The target is a metal-binding protein from Gammaproteobacteria: MESVHGHNVLNLVKEQESALTRDALLVAISEQFGDTARYHTCSARDLTAEELIDQFVEKGKLVEAEGSIQYKGCNCHCH

The starting nanobody, numbered sequentially along its chain, was: QVQLQESGGGLVQAGGSLRLSCAASGNTSSILRTGWYRQAPGKERELVASIFVLNITTYADSVKGRFTISRDNAKNTVYLQMNSLKPEDTAVYYCAASTLAFLAREAGREELYDYWGQGTQVTVSS

Modelled complex:
Amino acid sequence: MESVHGHNVLNLVKEQESALTRDALLVAISEQFGDTARYHTCSARDLTAEELIDQFVEKGKLVEAEGSIQYKGCNCHCH
Amino acid sequence: QVQLQESGGGLVQAGGSLRLSCAASGNTSSILRTGWYRQAPGKERELVASIFVLNITTYADSVKGRFTISRDNAKNTVYLQMNSLKPEDTAVYYCAASTLAFLAREAGREELYDYWGQGTQVTVSS
């Protein structure tokens, strides 16, 4: 099974436009890509969906506040 | 504290089209999934289509390729476009909304939907 590039997840969240709880986002990612999918970015590989979200929040691509996650945008230094 | 109101039902000849609307009011930001159900006379109510966050959609096998569910967030409205209608599509169509997150395989479980419209009749004549 091929690894899913994290930009696929970011694009889905971007189109949502409104905040989602972490649980709702994880259910939606699992529905879209499958329960056993693995994810990668330019700087990381073999991530679970939860680890991918954690990295996006850490890097400022998603904002997690008050029980919700929202698309923030790319502050990319990905080569 | 969500209210749902269906519209767009009516009488149509077989092969025709209708678009149903489900307008939501109240605390609409809490809605995670909206579904269309239908109930024909003497039959159990069944899920026709649902739309979840991230525009994830599901359809009953009997309507795939003919029906399309969509959402207009600016209007807080979910649509069901019904094409190539058949007499067996005759039913009362209900809009339902849930504030819970669950996978599509659970979307037909009526107990997961907290809010229901009053229904709109669709009648397809041969």

All structures and changes in binding described here are computational predictions, and none was measured.

The first step put lysine in place of the binder's Leu54, in CDR2, and computed binding went up. The leucine had lain against the target's Leu12, Gln16, Leu20 and Ala28, with a backbone hydrogen bond to Gln16. Lysine kept both interactions with Gln16 and exchanged the other contacts for a salt bridge to Glu17, in a target loop. Nearby, the binder's Phe52 picked up Ala24 and its Asn55 formed a hydrogen bond to Gln16. A long, positively charged side chain seemed to suit this polar, acidic patch, and the Lys54 design became the baseline.

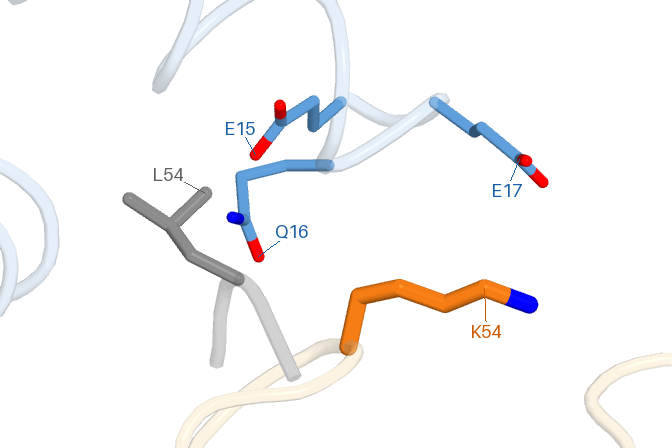
Lysine (orange) in place of Leu54 (gray) by the target's Glu15, Gln16 and Glu17 (blue), with the old binder laid onto the new pose. These views use one predicted model apiece and draw its polar contacts as dashes; some don't hold up in repeat predictions, and the text doesn't count them.

Serine in place of Ala104, in CDR3, was predicted to be tolerated, with no real change. The backbone hydrogen bond to the target's Glu31 remained, and serine added another through its side chain. That bond may only have repaid the cost of taking both groups out of water. Alanine stayed.

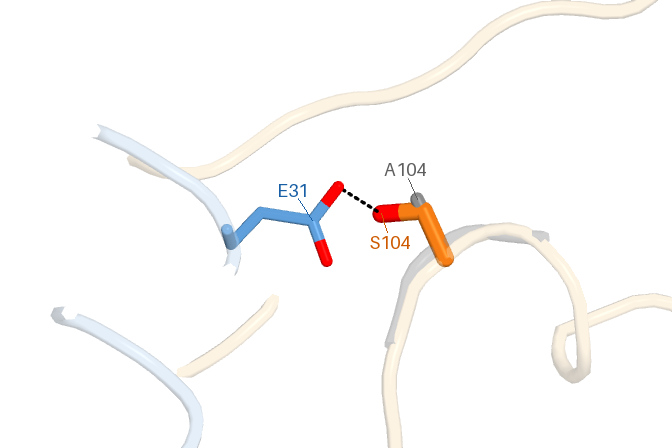
Serine in place of Ala104, beside the target's Glu31.

With glutamine in place of Ile56, in CDR2, the design scored far below the baseline. Isoleucine had rested on Ala28 and Glu31 of a target helix. The variant could not be placed reliably on the target, so there were no new contacts to interpret, and the mutation was not kept.

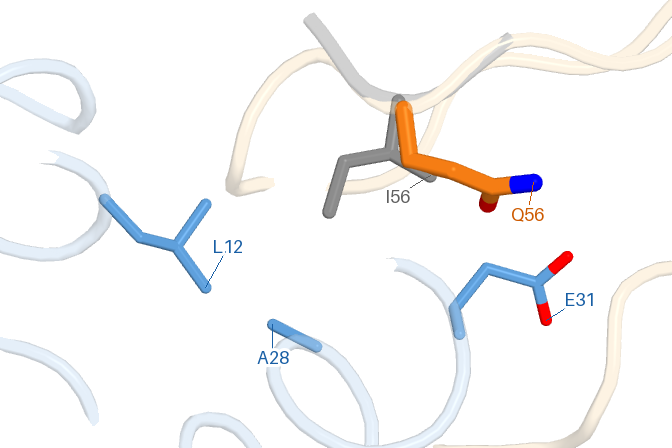
Glutamine in place of Ile56 near the target's Leu12, Ala28 and Glu31, with the variant laid onto the earlier design's pose.

Valine in place of Ile56 also sent computed binding sharply down, and again no trustworthy complex emerged. Valine is one carbon shorter and may have lacked the reach to cover Ala28 and Glu31, though that could not be checked. Isoleucine was retained.

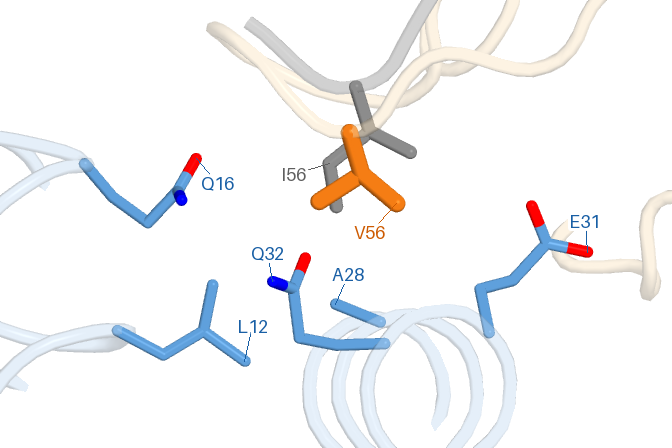
Valine in place of Ile56, with the target's Leu12, Gln16, Ala28, Glu31 and Gln32.

Leucine in place of Val53, in CDR2, was predicted to be advantageous. Valine had touched only the target's Leu20, whereas leucine reached Gln16 as well. The longer hydrophobic side chain probably covered this surface more fully, enough to outweigh the binder's Phe52 losing contact with Ala24. The baseline now carried Leu53 and Lys54.

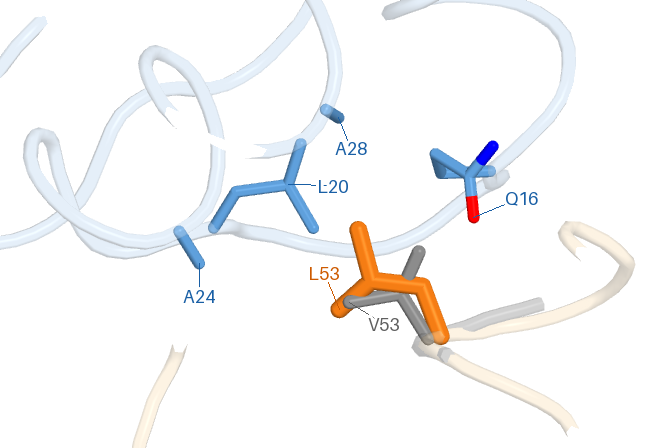
Leucine in place of Val53, with the target's Gln16, Leu20, Ala24 and Ala28.

The next step put leucine back in place of Lys54, and computed binding fell steeply. Leucine regained the target's Leu12 and Ala28 and still engaged Gln16, but the salt bridge to Glu17 was gone. The binder's Leu53 shifted from Gln16 to Ala24, and Asn55 lost its hydrogen bond to Gln16. This reinforced the inference that lysine both paired with the acidic patch and helped position its neighbors. Lys54 stayed.

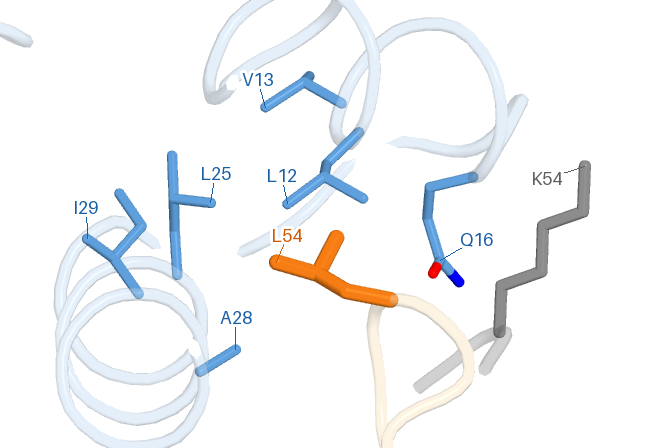
Leucine in place of Lys54 among the target's Leu12, Val13, Gln16, Leu25, Ala28 and Ile29, with the old binder laid onto the new pose.

Tyrosine in place of Phe52, in CDR2, scored level with the baseline. The ring still sat on the target's Val27 and Ala28, and tyrosine added a hydrogen bond to the backbone of Ala24. In CDR3, however, Ala101 lost the target's Ala24 and Leu103 lost Val27. Gain and losses may have canceled, and phenylalanine was kept.

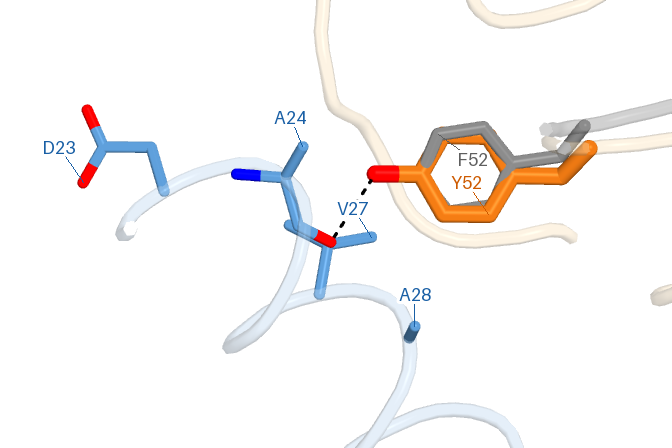
Tyrosine in place of Phe52, with the target's Asp23, Ala24, Val27 and Ala28.

Histidine in place of Ala104 was predicted to be very damaging. It preserved the backbone hydrogen bond to the target's Glu31, added a second hydrogen bond and leaned against that residue. Those contacts did not explain the drop. Since serine had been tolerated, the bulk of the ring was a plausible cause. The baseline stood.

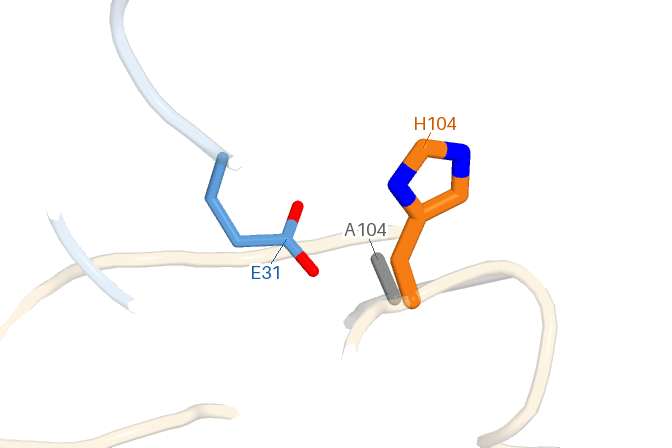
Histidine in place of Ala104, beside the target's Glu31.

When glycine was put in place of Asn55, in CDR2, computed binding went down. Asparagine had hydrogen-bonded to the target's Gln16, while glycine made no lasting contact. Losing that bond was the likeliest reason, perhaps along with a more flexible loop. Asn55 was retained.

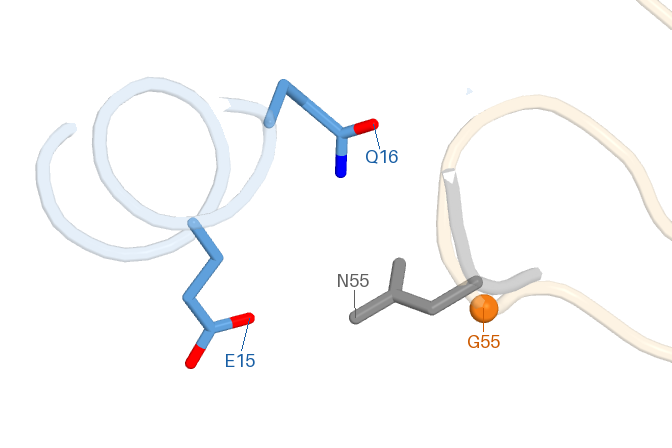
Glycine in place of Asn55, near the target's Glu15 and Gln16.

Arginine in place of Ala104 scored below the baseline. It kept the backbone hydrogen bond and lay along the target's Glu31, forming a salt bridge with it, but the binder's Leu103 came away from Val27. The charge pairing apparently did not make up for accommodating a large side chain, although it and arginine's flexibility may explain why the penalty was milder than for histidine. Alanine again stayed.

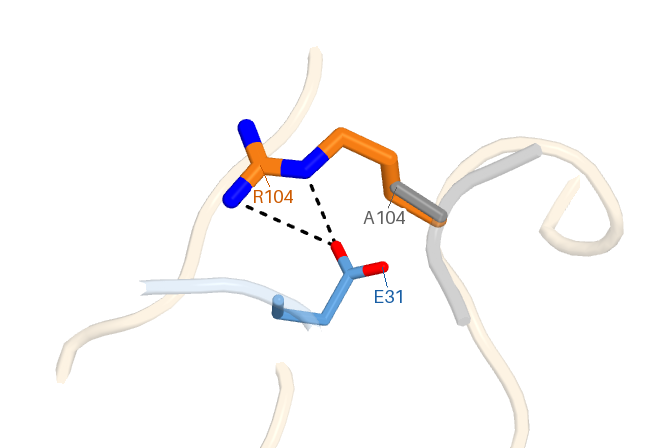
Arginine in place of Ala104, beside the target's Glu31.

Asparagine in place of Leu103, in CDR3, lowered computed binding greatly. In the baseline, leucine spanned the target's Val27, Ser30 and Glu31, whereas asparagine offered only a hydrogen bond to Ser30. Other contacts rearranged: the binder's Arg33 formed a salt bridge with Glu31, Asn55 bonded to Glu15 and Ile56 met Leu12, while Ala101 left Ala24. These gains seemingly could not replace leucine's close nonpolar fit against the helix, and the mutation was dropped.

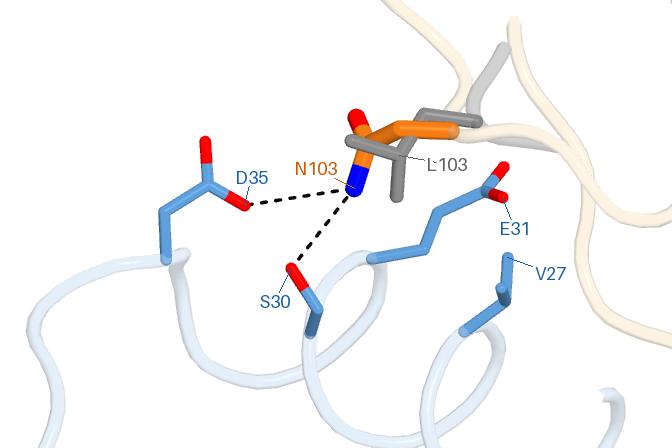
Asparagine in place of Leu103, with the target's Val27, Ser30, Glu31 and Asp35.

With isoleucine in place of Leu103, the design likewise scored far below the baseline. Although the same size as leucine and similarly hydrophobic, it only grazed the target's Val27, Ser30 and Glu31. Isoleucine branches closer to the backbone, so shape appeared to matter here as well as hydrophobicity. Leucine was kept.

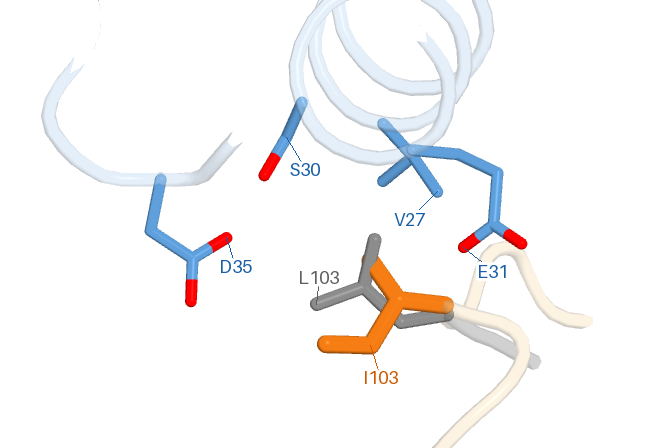
Isoleucine in place of Leu103, with the target's Val27, Ser30, Glu31 and Asp35.

Aspartate in place of Phe102, in CDR3, was predicted to be severely damaging. Phenylalanine had made only a glancing contact with the target's Val27, yet the variant yielded no dependable binding geometry. So small a contact hardly accounted for this, and the ring may instead have been supporting the binder's own loop. The baseline was unchanged.

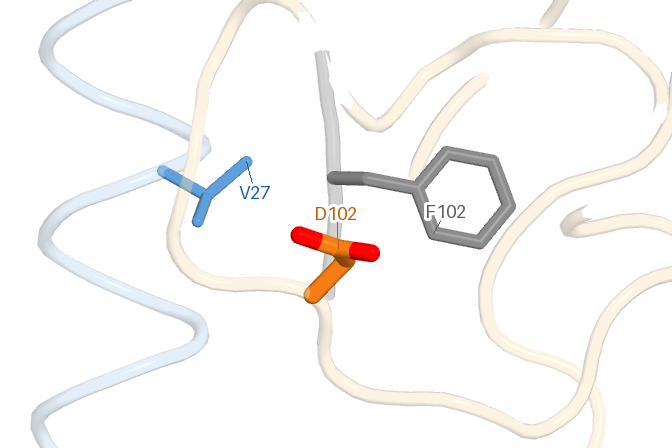
Aspartate in place of Phe102, near the target's Val27.

Computed binding, with leucine in place of Phe102, also went far down. Leucine brushed the target's Val27 much as phenylalanine had, but the flanking binder residues lost contacts, Ala101 with Ala24 and Leu103 with Ser30. This fitted the idea that the aromatic ring held CDR3 in shape in a way a smaller hydrophobic group could not. Phe102 stayed.

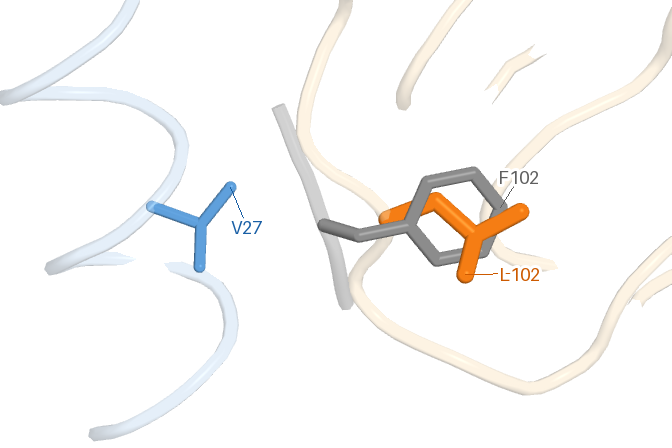
Leucine in place of Phe102, near the target's Val27.

Glutamine in place of Ile56 was then tried on the baseline containing Leu53, and it was predicted to be advantageous. Here isoleucine had touched only the target's Ala28. Glutamine lay against both Ala28 and Glu31 and hydrogen-bonded to the Ala28 backbone, while the binder's Phe52 recovered Ala24. Its length and amide tip seemed to suit this partly polar stretch of helix.

The same mutation had scored far below the earlier baseline, which differed only in having Val53. Leu53 may have seated CDR2 so that glutamine could reach its partners, although the earlier variant left no reliable structure for comparison. Gln56 joined Leu53 and Lys54 in the baseline.

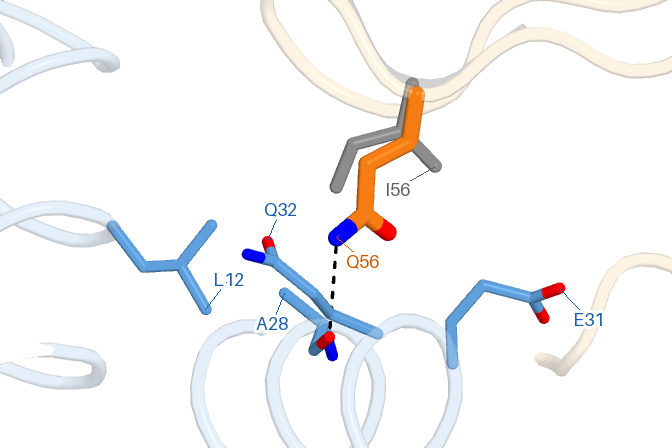
Glutamine in place of Ile56, with the target's Leu12, Ala28, Glu31 and Gln32.

Proline in place of Gln56 drove computed binding far down and left the complex without a credible model. Proline has no side-chain amide to bond to the target's Ala28 and little reach toward Glu31, and its constrained backbone may also have distorted CDR2. Glutamine was retained.

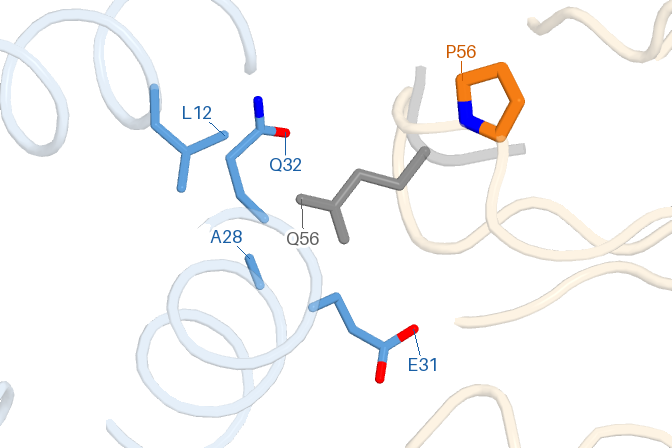
Proline in place of Gln56, with the target's Leu12, Ala28, Glu31 and Gln32.

Lysine in place of Arg105, in CDR3, left computed binding about where it was. Arginine had formed a salt bridge with Asp35 in a target loop. Lysine scarcely reached that residue, and the binder's Leu103 also lost Val27. The contacts would have suggested a decline, so perhaps the bridge contributed little or a nearby positive charge sufficed. Arginine stayed.

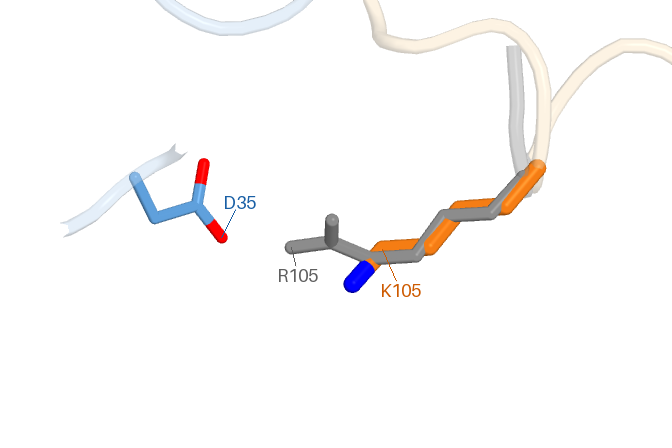
Lysine in place of Arg105, near the target's Asp35.

Phenylalanine in place of Ala104 scored far below the baseline. The backbone hydrogen bond to the target's Glu31 survived, but the ring added no contact, and the binder's Phe52 slipped off Ala24. As with histidine and arginine, extra bulk appeared to be the problem, and the mutation was not kept.

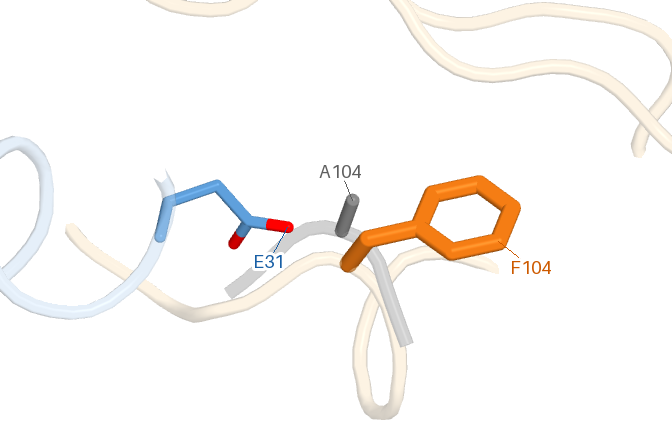
Phenylalanine in place of Ala104, beside the target's Glu31.

Glycine in place of Phe52 was predicted to be highly damaging, and no convincing complex was obtained. The ring had covered the target's Ala24, Val27 and Ala28. Given that tyrosine was tolerated, the likely cause was the loss of a broad aromatic surface over these small nonpolar residues. Phenylalanine remained.

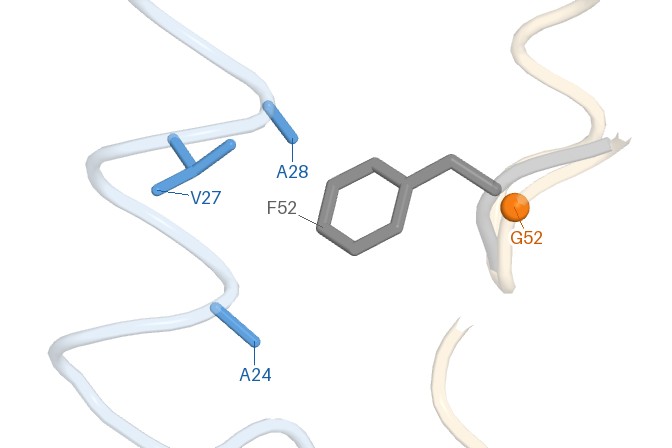
Glycine in place of Phe52 by the target's Ala24, Val27 and Ala28, with the variant laid onto the earlier design's pose.

The best design carried three CDR2 mutations, Leu53, Lys54 and Gln56. It scored far above the starting nanobody, and its interface was predicted with confidence. Its sequence was: QVQLQESGGGLVQAGGSLRLSCAASGNTSSILRTGWYRQAPGKERELVASIFLKNQTTYADSVKGRFTISRDNAKNTVYLQMNSLKPEDTAVYYCAASTLAFLAREAGREELYDYWGQGTQVTVSS

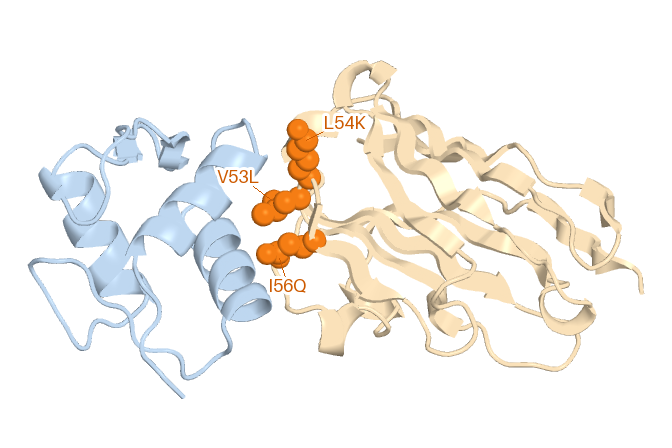
The final complex, with the target in pale blue, the binder in pale orange and the side chains that differ from the start as orange spheres.

Overall, the predictions favored nonpolar coverage of the target's Ala24, Val27 and Ala28, with polar partners to either side. On the binder, that meant an aromatic ring at 52 and leucine at 103, with Leu32 and Ala101 also touching this helix, though neither was varied. Around the target's Gln16, Glu17 and Leu20, they favored leucine at 53 for reach, lysine at 54 for the salt bridge and asparagine at 55 for the hydrogen bond. Glutamine was preferred at 56, but only with Leu53 present. In CDR3, they favored phenylalanine at 102 despite its slight contact, a small residue at 104, whose backbone bonded to Glu31, and either arginine or lysine at 105, near Asp35.

The predictions argued against bulk at 104, a polar or beta-branched replacement at 103, loss of the ring at 52 or 102, leucine at 54, glycine at 55, and valine or proline at 56. An added hydrogen bond or salt bridge did not by itself raise computed binding, and it seemed to help only when the side chain also fitted among its neighbors.